How does an antibody grip a small protein surface where positive charges, aromatic rings and exposed backbone lie side by side? Charged groups give up water reluctantly, rings need close nonpolar neighbors, and hydrogen bonds demand precise geometry. Our target, the CP4-57 regulatory protein AlpA from Pseudomonadota, presents all three, on a helical surface flanked by loops and an N-terminal tail.

Target sequence: MTTQTAPKREVPPIHPSATHASDLQLAARYGVGRATIWRWAQNGRIPQPVKLSPGCTRWRLADLEEWEAAQ

Starting antibody Fv: VH: EVQLVESGGGLVQPGGSLRLSCAASGFTFSSYSMTWVRQAPGKGLEWVSYIFYINDRTYYADSVKGRFTISRDNSKNTLYLQMNSLRAEDTAVYYCARMYIDYDPEFLDVWGQGTLVTVSS VL: DIQMTQSPSSLSASVGDRVTITCQASQDVRSFLNWYQQKPGKAPKLLIYDAKYLHTGVPSRFSGSGSGTDFTFTISSLQPEDIATYYCQQLIKFPFTFGQGTKVEIK

Co-folded model of the target and the binder:
């Protein structure tokens, strides 16, 4: 039986000028796993992400801040 | 040392009830989501139930929904599975497992040894 | 529910062989797929998480790849201690379904 957890991946901080955040950045922000961020989006619990380009799906920080303020 | 130990398995008749316990040690139990996974003799793994560490929200496989209840007592570092209206197809080894949930991957990193539940006349 | 289908259901190989197991999801699971090893009479053990990363202490002969619906698990050089059944599991959507398993044996 393994007793060790995997090392945490380093999370780049959200740049002060950023307008969008990645699933990993939101996972860190809300203290949950990346899969939970996607489950929350699928269930409508957090704002929907936008696809900025192929393979690049992000959340608008403005949407998240509005959602956070309403909580 | 992180450890999970299941107990409470045994022989029970169809329609009966049984409560499984999973004693946790070596980690901050309240900070982790917990899962039950079962395995019928000679068969594969089947996810059964999950309890989310933040708000204790619970989720169940359709095959057990309405009959099984997952719960936890953080003061006793113990996870429970209350199984009601048991059927022959519920016969399995039941594992509890810790769900590692940090801002990166989610996975079942620590498993107990399992406890056998036999539902038979 | 998301169905997870593993191929093959069983295989026999010689020590030193490259072994490949696939897992196909009925819906997009992104990278949220883990691989577990289970030896007879034992609880499962995590090998690979997030499709491709080795869990701590897992030998480098194990690897994983894929995203979306098609995933591959590889043992680069099969060892006697790798006799086990291997399972994939998706974690994007409840219920967190497992594949049916792939039994690996030494011929």
């Amino acid at each position: 039986m393994t007793t060790q957890t995997a090392p945490k991946r380093e999370v780049p901080p959200i740049h002060p000028s950023a307008t969008h955040a990645s699933d990993l950045q939101l996972a860190a922000r809300y203290g949950v796993g990346r899969a939970t961020i996607w489950r929350w989006a699928q269930n409508g619990r957090i704002p929907q992400p936008v696809k900025l380009s192929p393979g690049c799906t992000r959340w608008r920080l403005a949407d998240l801040e509005e959602w956070e303020a309403a909580q | 040392e992180v450890q999970l130990v299941e107990s409470g398995g045994g022989l029970v008749q169809p329609g009966g009830s049984l409560r499984l316990s999973c004693a946790a040690s070596g980690f901050t139990f309240s900070s982790y989501s917990m899962t039950w996974v079962r395995q019928a003799p000679g068969k594969g793994l089947e996810w059964v139930s999950y309890i989310f560490y933040i708000n204790d929200r619970t989720y169940y496989a359709d095959s057990v929904k309405g009959r099984f209840t997952i719960s936890r007592d953080n003061s006793k570092n113990t996870l429970y599975l209350q199984m009601n209206s048991l059927r022959a197809e519920d016969t399995a080894v039941y594992y509890c497992a810790r769900m590692y949930i940090d801002y990166d991957p989610e996975f079942l990193d620590v498993w107990g040894q399992g406890t056998l539940v036999t539902v038979s006349s | 529910d998301i169905q997870m289908t593993q191929s093959p259901s069983s295989l026999s190989a010689s020590v030193g062989d490259r072994v490949t197991i696939t897992c196909q999801a009925s819906q997009d699971v992104r990278s949220f797929l883990n691989w577990y090893q289970q030896k007879p009479g034992k609880a499962p053990k995590l090998l690979i998480y997030d499709a491709k990363y080795l869990h701590t202490g897992v030998p480098s002969r194990f690897s994983g790849s894929g995203s979306g619906t098609d995933f591959t698990f590889t043992i680069s050089s099969l060892q006697p201690e790798d006799i086990a059944t291997y399972y994939c599991q998706q974690l994007i959507k409840f219920p967190f379904t497992f594949g049916q398993g792939t039994k690996v044996e030494i011929k």

All structures here are predictions, and every effect on binding is judged from those modelled interfaces, without measurement. Numbering runs sequentially along each chain, not by an antibody scheme. Binder residues are marked VH or VL, and unmarked residues belong to AlpA. Each mutant is built on and compared with the reference, the best design so far, initially the starting Fv.

What happens with VH p.Ile101Ser + VL p.Lys93Asn + VL p.Phe94Asp, in the two CDR3 loops?

Result: The calculation disfavors this mutant. VH Ser101 trades nonpolar contact with Val32 for a hydrogen bond to the Gly33 backbone. VL Asp94 gives up the ring's contact with Arg39 and only grazes Asn43, while VL Asn93, previously unengaged, gains little. The new polar contacts apparently do not repay the lost packing.

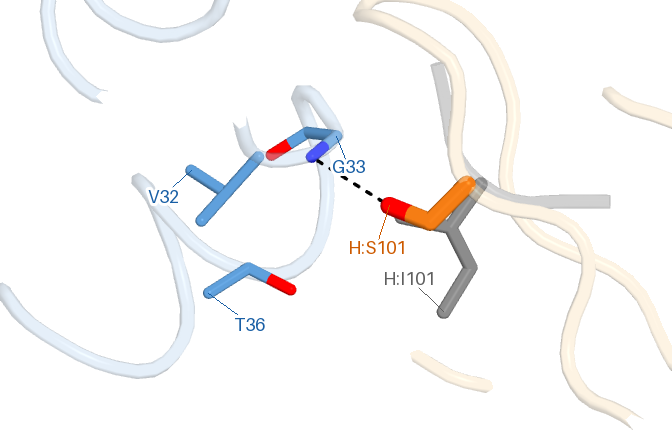
VH p.Ile101Ser beside Val32, Gly33 and Thr36, with the old side chain gray, the new one orange and target residues blue. Each close-up shows one of several predicted models, with close polar atoms joined by dashes; the text follows the consensus of the predictions, so the two can differ.

How does the site respond to VH p.Phe52Tyr + VL p.Asp50Phe + VL p.Ile92Tyr?

Result: The combination is predicted to be severely damaging, with no reliable binding arrangement. In the reference, VH Phe52 lies against Trp40, VL Ile92 against Trp38, and VL Asp50 forms salt bridges with Arg9 and Arg34. Lost charge pairing or added bulk could each be responsible.

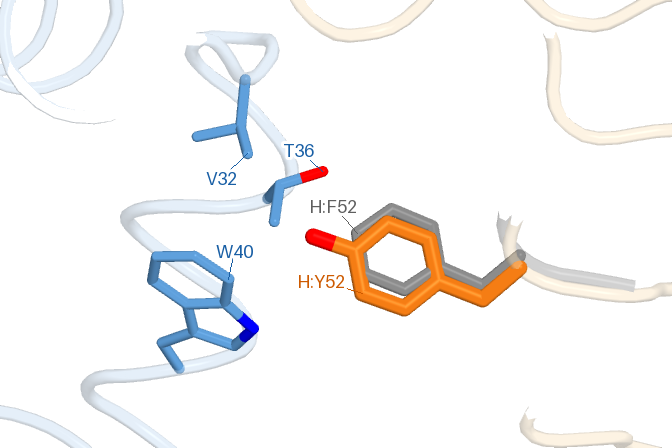
VH p.Phe52Tyr, overlaid on the reference pose, near Val32, Thr36 and Trp40.

What of three smaller polar residues, VH p.Tyr100Asn + VH p.Tyr103Gln + VL p.His55Thr?

Result: This mutant is disfavored. VH Tyr103 in CDR-H3 normally touches Lys8, Val11, Ala27 and Ala28 and hydrogen-bonds to target backbone, whereas glutamine merely brushes Gly33. VH Asn100 loses Thr5, VL Thr55 loses Ala6, and neighboring CDR-H3 contacts also go, suggesting that the rings help seat the loop.

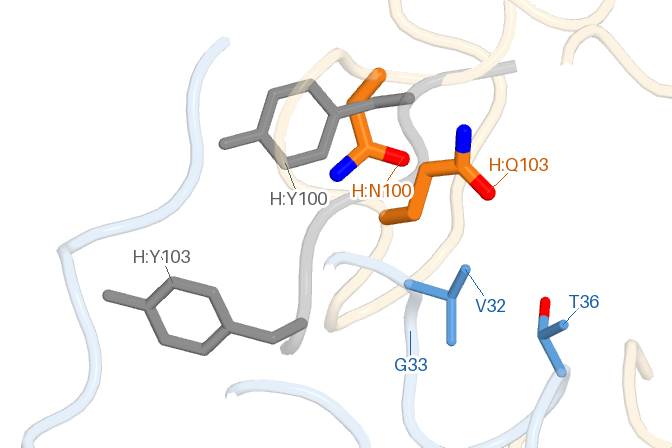
VH p.Tyr103Gln + VH p.Tyr100Asn near Val32, Gly33 and Thr36, with the reference overlaid on the new pose.

And VH p.Tyr103Ser + VH p.Asp109Thr + VL p.Phe32Tyr?

Result: The calculation strongly disfavors it and cannot place the Fv convincingly. Serine lacks the broad face of VH Tyr103, and a hydroxyl is added where VL Phe32 meets Arg34, Ala35 and Trp38. VH Asp109 hardly reaches Thr5, making it a less likely cause.

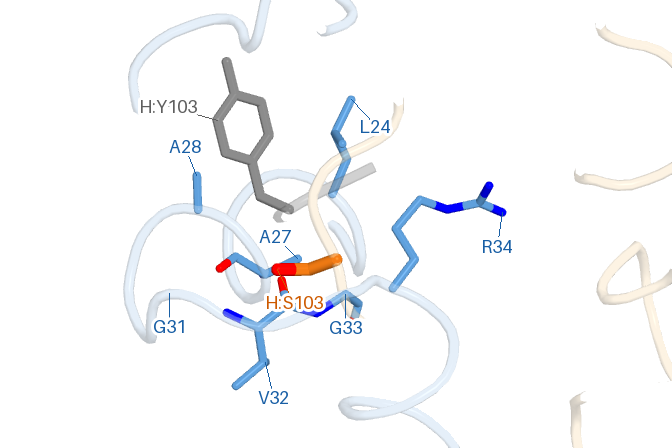
VH p.Tyr103Ser, overlaid on the reference pose, near Leu24, Ala27, Ala28 and Val32.

How does VH p.Arg57Glu + VH p.Glu106Trp + VL p.Thr56Tyr fare?

Result: Severe damage is predicted, and the docking becomes uncertain. Reversing VH Arg57 should relieve repulsion from Arg45, and VL Thr56 touches only Gln4. VH Glu106, however, pairs with Arg39 and hydrogen-bonds to both the side chain and backbone of Thr36. Tryptophan cannot reproduce that network, a plausible source of the loss.

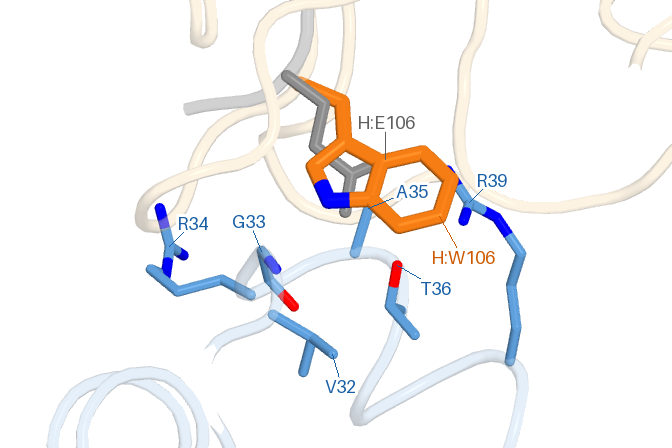
VH p.Glu106Trp, overlaid on the reference pose, near Gly33, Ala35, Thr36 and Arg39.

What follows from VH p.Tyr53Thr + VL p.Arg30Thr + VL p.Thr56Arg?

Result: This mutant is strongly disfavored, with no dependable model of the complex. The replaced residues supply a hydrogen bond to the Gly31 backbone, contact with Trp38 and contact with Gln4, respectively. Their effects cannot be separated here.

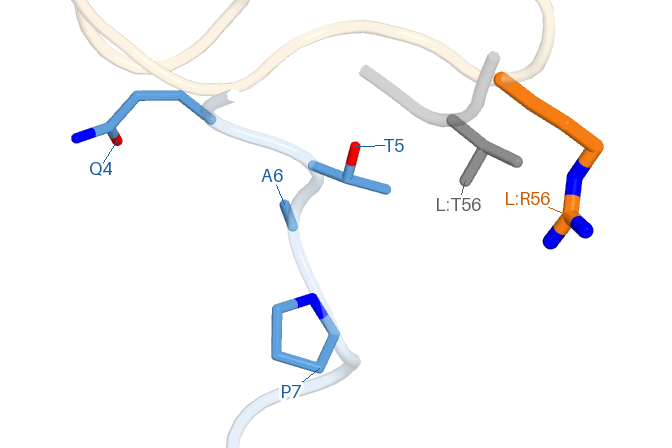
VL p.Thr56Arg beside Gln4, Thr5, Ala6 and Pro7.

What does the pair VH p.Tyr103Gly + VL p.Phe32Met do?

Result: It is predicted to be highly damaging, and no trustworthy pose emerges. Glycine removes the ring beside Ala27 and Ala28 and adds backbone freedom, while methionine puts a flexible chain where a flat ring meets Trp38. Hydrophobicity at VL position 32 evidently does not suffice to rescue this pair.

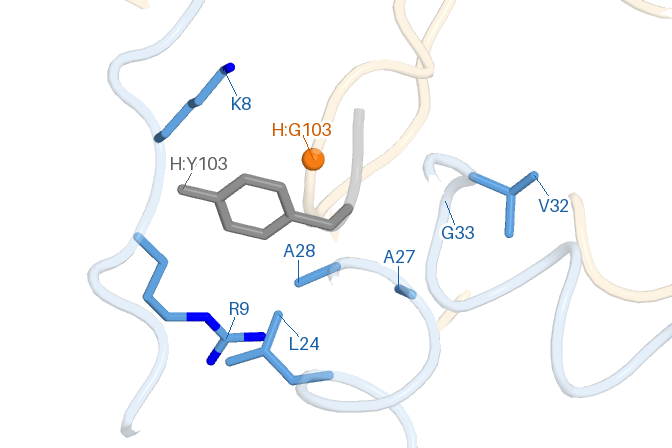
VH p.Tyr103Gly, overlaid on the reference pose, near Lys8, Arg9, Ala27 and Ala28.

How do two threonines, VH p.Tyr53Thr + VL p.Phe96Thr, compare with the reference?

Result: They are disfavored by the calculation. VH Thr53 seems too short to reach the Gly31 backbone, and VL Thr96 in CDR-L3 loses the contact with Arg39. New contacts from VH Arg57 to Arg45 and VL Lys93 to Gln42 do not compensate.

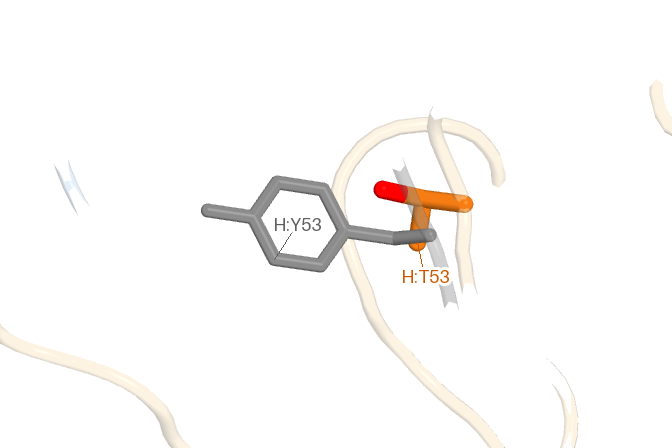
VH p.Tyr53Thr, with the reference overlaid on the new pose and no target residue close enough to draw.

What about changing only CDR-L1, with VL p.Arg30Thr + VL p.Phe32Ile?

Result: The change is predicted to be damaging. Yet VL Thr30 still touches Trp38, and VL Ile32 still meets Arg34, Ala35 and Trp38. The contacts do not explain the loss, though shorter, branched side chains may cover the indole less well.

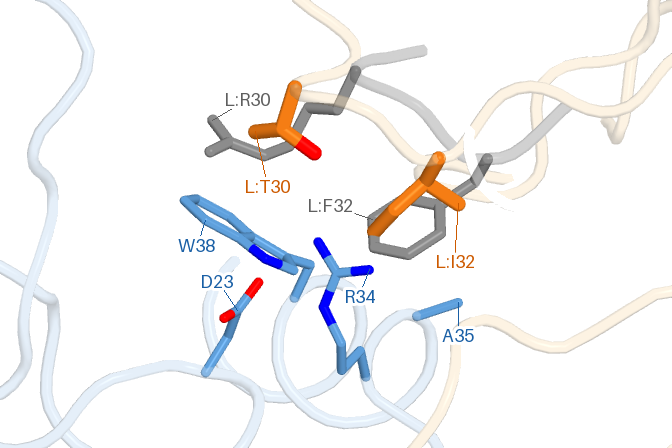
VL p.Phe32Ile + VL p.Arg30Thr beside Asp23, Arg34, Ala35 and Trp38.

Where does VH p.Tyr100Trp + VH p.Asp102Glu + VL p.Arg30Asn leave us?

Result: The calculation disfavors it. VH Glu102 keeps the charge but loses both the Lys8 salt bridge and the backbone bond to Gly33. VH Trp100 leaves Thr5, VL Asn30 only skims Trp38, and VH Ile101 slips off Val32. Similar chemistry does not guarantee similar geometry.

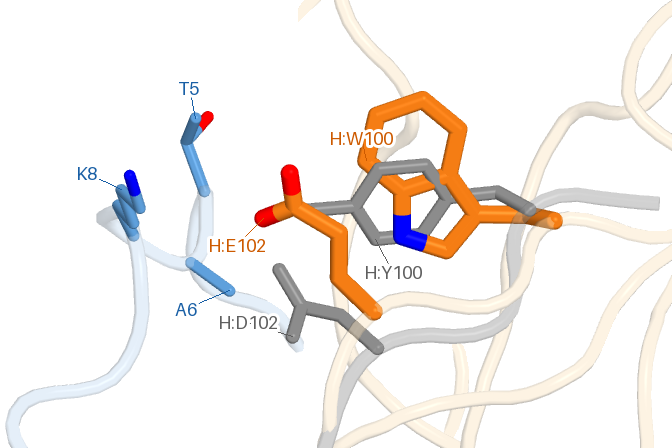
VH p.Asp102Glu + VH p.Tyr100Trp beside Thr5, Ala6 and Lys8.

What do two leucines, VH p.Asp102Leu + VL p.Phe96Leu, bring?

Result: This mutant is favored by the calculation and becomes the reference. VH Leu102 abandons the Lys8 salt bridge, and both leucines touch the target only lightly. The gains lie elsewhere: VH Phe52 reaches Val32, VH Arg57 rests against Arg45, and VH Ile101 takes over the backbone bond to Gly33. Contacts from VH Tyr100, the VH Ile101 side chain and VL Ser31 lapse. Any benefit is probably indirect, through resettling of the loops.

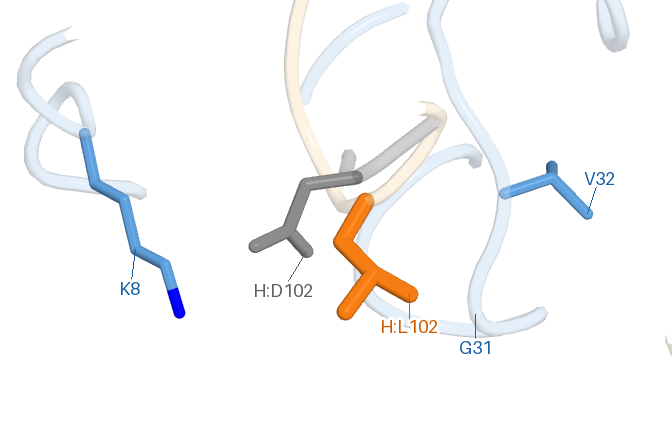
VH p.Asp102Leu beside Lys8, Gly31 and Val32.

How does this reference take VH p.Tyr59Val + VH p.Ile101Gly + VL p.Tyr49Thr?

Result: Damage is predicted. VH Gly101 keeps the backbone bond to Gly33, but VH Val59 loses a faint contact with Arg45, and the framework residue VL Thr49 loses Pro7. The pose shifts. VH Glu106 gains contacts and VL Arg30 pairs with Asp23, apparently too little to offset a looser hold on Gly31 and Val32.

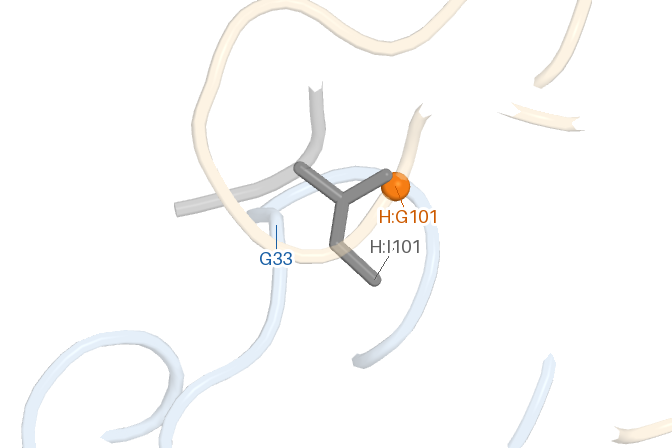
VH p.Ile101Gly beside Gly33.

What is the effect of VH p.Tyr53His + VH p.Tyr100Phe + VL p.Arg30Gly?

Result: The mutant is disfavored. VH His53 does not keep the hydrogen bond to Gly31, perhaps for lack of reach, and VL Gly30 has no side chain to lay against Trp38. VH Phe100 loses only a marginal approach to Lys8.

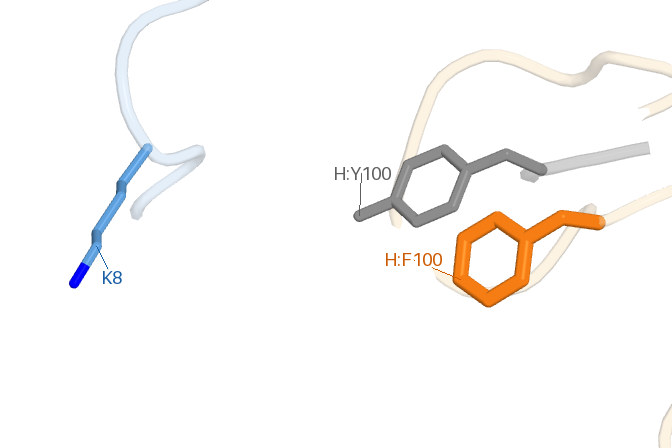
VH p.Tyr100Phe beside Lys8.

What if CDR-L3 receives VL p.Leu91Ile + VL p.Lys93Asn + VL p.Phe94Asp?

Result: The set is predicted to be advantageous and is carried forward. VL Asp94 replaces ring contact with a salt bridge to Arg39 and hydrogen-bonds to Gln42 and Asn43. VL Asn93 settles against Gln42, while VL Ile91 keeps its backbone bond to Arg39 and adds contact with Ala35. VH Tyr50 now bonds to Arg39 too. Two of these mutations appeared in the disfavored first mutant, so their value seems to depend on their surroundings.

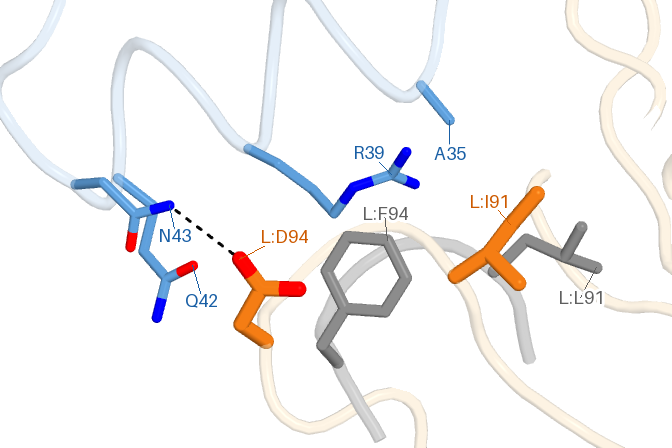
VL p.Phe94Asp + VL p.Leu91Ile beside Ala35, Arg39, Gln42 and Asn43.

What comes of two aspartates, VH p.Asn55Asp + VL p.Ser31Asp?

Result: The calculation favors them, and both join the reference. VH Asp55 in CDR-H2 turns a glancing contact with Arg45 into a salt bridge. VL Asp31, where serine scarcely reached Arg34, pairs with both Arg9 and Arg34. Each adds charge beside arginine with little change in size, a likely reason for the gain.

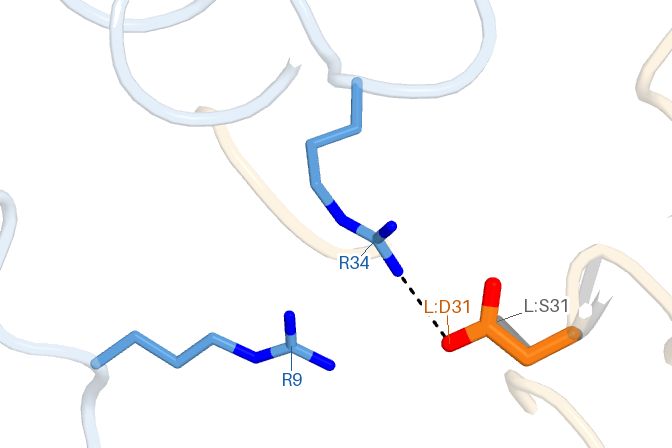
VL p.Ser31Asp beside Arg9 and Arg34.

What happens on introducing VH p.Tyr50Phe + VL p.Phe32Ala?

Result: This pair is strongly disfavored. Without its hydroxyl, VH Phe50 cannot hydrogen-bond to Arg39, and VL Ala32 vacates the patch formed by Arg34, Ala35 and Trp38. CDR-H3 also loses contacts to Arg9, Arg34 and Ala35, suggesting that the disturbance spreads.

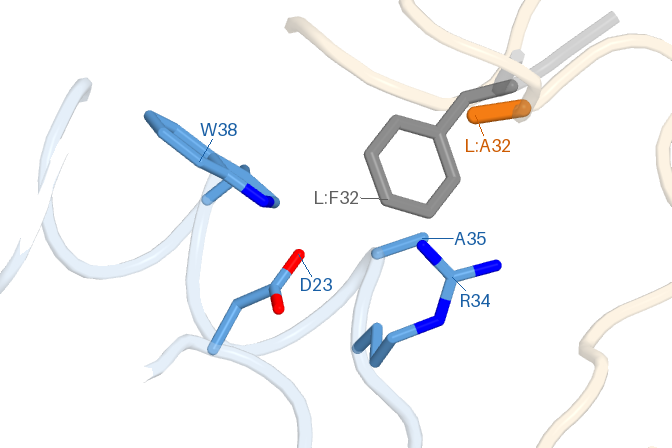
VL p.Phe32Ala beside Asp23, Arg34, Ala35 and Trp38.

And within CDR-H2, what of VH p.Tyr50Val + VH p.Tyr53Asn?

Result: It is predicted to be severely damaging. The hydrogen bonds to Arg39 and the Gly31 backbone both vanish, and the intervening VH Phe52 loses Trp40. The two tyrosines may therefore position their neighbor as well as bond to the target.

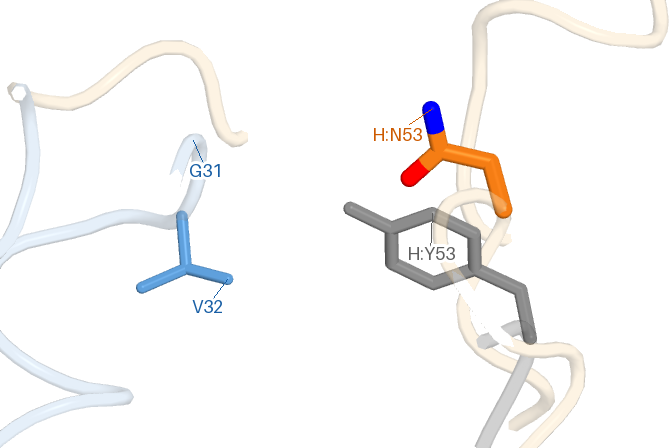
VH p.Tyr53Asn beside Gly31 and Val32.

How does VH p.Ile101Val + VH p.Asp104Ala + VL p.Asp31Gly compare?

Result: It is predicted to be tolerated, with essentially no change, and the reference stays. Both aspartates surrender their salt bridges to Arg9 and Arg34, and VH Val101 only grazes Val32. VH Ala104 still touches Arg34 and takes over a backbone bond from VH Tyr103. These salt bridges may be worth less than they appear, perhaps because pairing scarcely repays the loss of water. That hints, without proof, that VH Asp55 supplied much of the earlier gain.

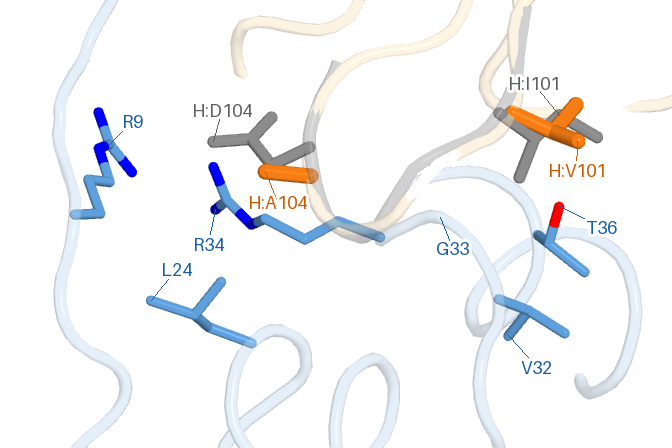
VH p.Asp104Ala + VH p.Ile101Val near Arg9, Val32, Gly33 and Arg34.

The best design overall carries VH p.Asn55Asp + VH p.Asp102Leu + VL p.Ser31Asp + VL p.Leu91Ile + VL p.Lys93Asn + VL p.Phe94Asp + VL p.Phe96Leu. The calculation strongly favors it over the starting Fv and models its interface with confidence.

Final sequences: VH: EVQLVESGGGLVQPGGSLRLSCAASGFTFSSYSMTWVRQAPGKGLEWVSYIFYIDDRTYYADSVKGRFTISRDNSKNTLYLQMNSLRAEDTAVYYCARMYILYDPEFLDVWGQGTLVTVSS VL: DIQMTQSPSSLSASVGDRVTITCQASQDVRDFLNWYQQKPGKAPKLLIYDAKYLHTGVPSRFSGSGSGTDFTFTISSLQPEDIATYYCQQIINDPLTFGQGTKVEIK

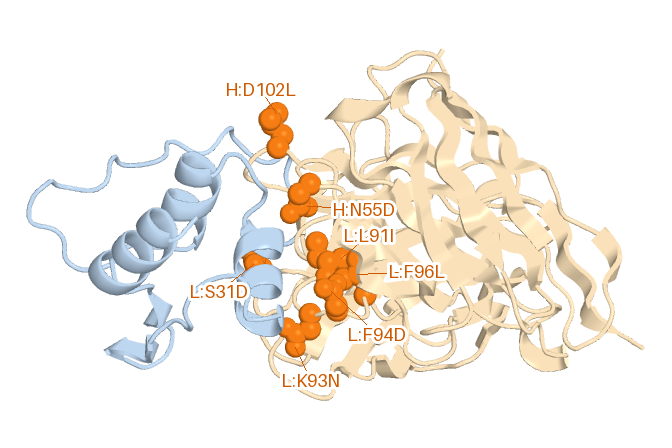
The whole final complex, with AlpA pale blue, the Fv pale orange and side chains that differ from the start as orange spheres.

What, then, does AlpA want? Mutations always came in groups, so assignments to single positions remain inferences. The predictions favor surrounding Arg39 with polar partners: the acids VH Glu106 and VL Asp94, the hydroxyl of VH Tyr50 and the backbone of VL Ile91. They also favor an aspartate at VH position 55 facing Arg45. Acids near Arg9 and Arg34 fit, but some appear dispensable, as does the salt bridge to Lys8.

Around these charges, the predictions favor well-placed rings: VL Phe32 against Arg34, Ala35 and Trp38, VH Phe52 against Trp40, VH Tyr103 over Ala27 and Ala28, and VH Tyr53 reaching the Gly31 backbone. Trp38 also seems to suit the long side chain of VL Arg30. The changes to avoid, on these calculations, are shrinking those side chains, removing the tyrosine hydroxyls that bond to Arg39 and Gly31, and putting bulk in place of VH Glu106.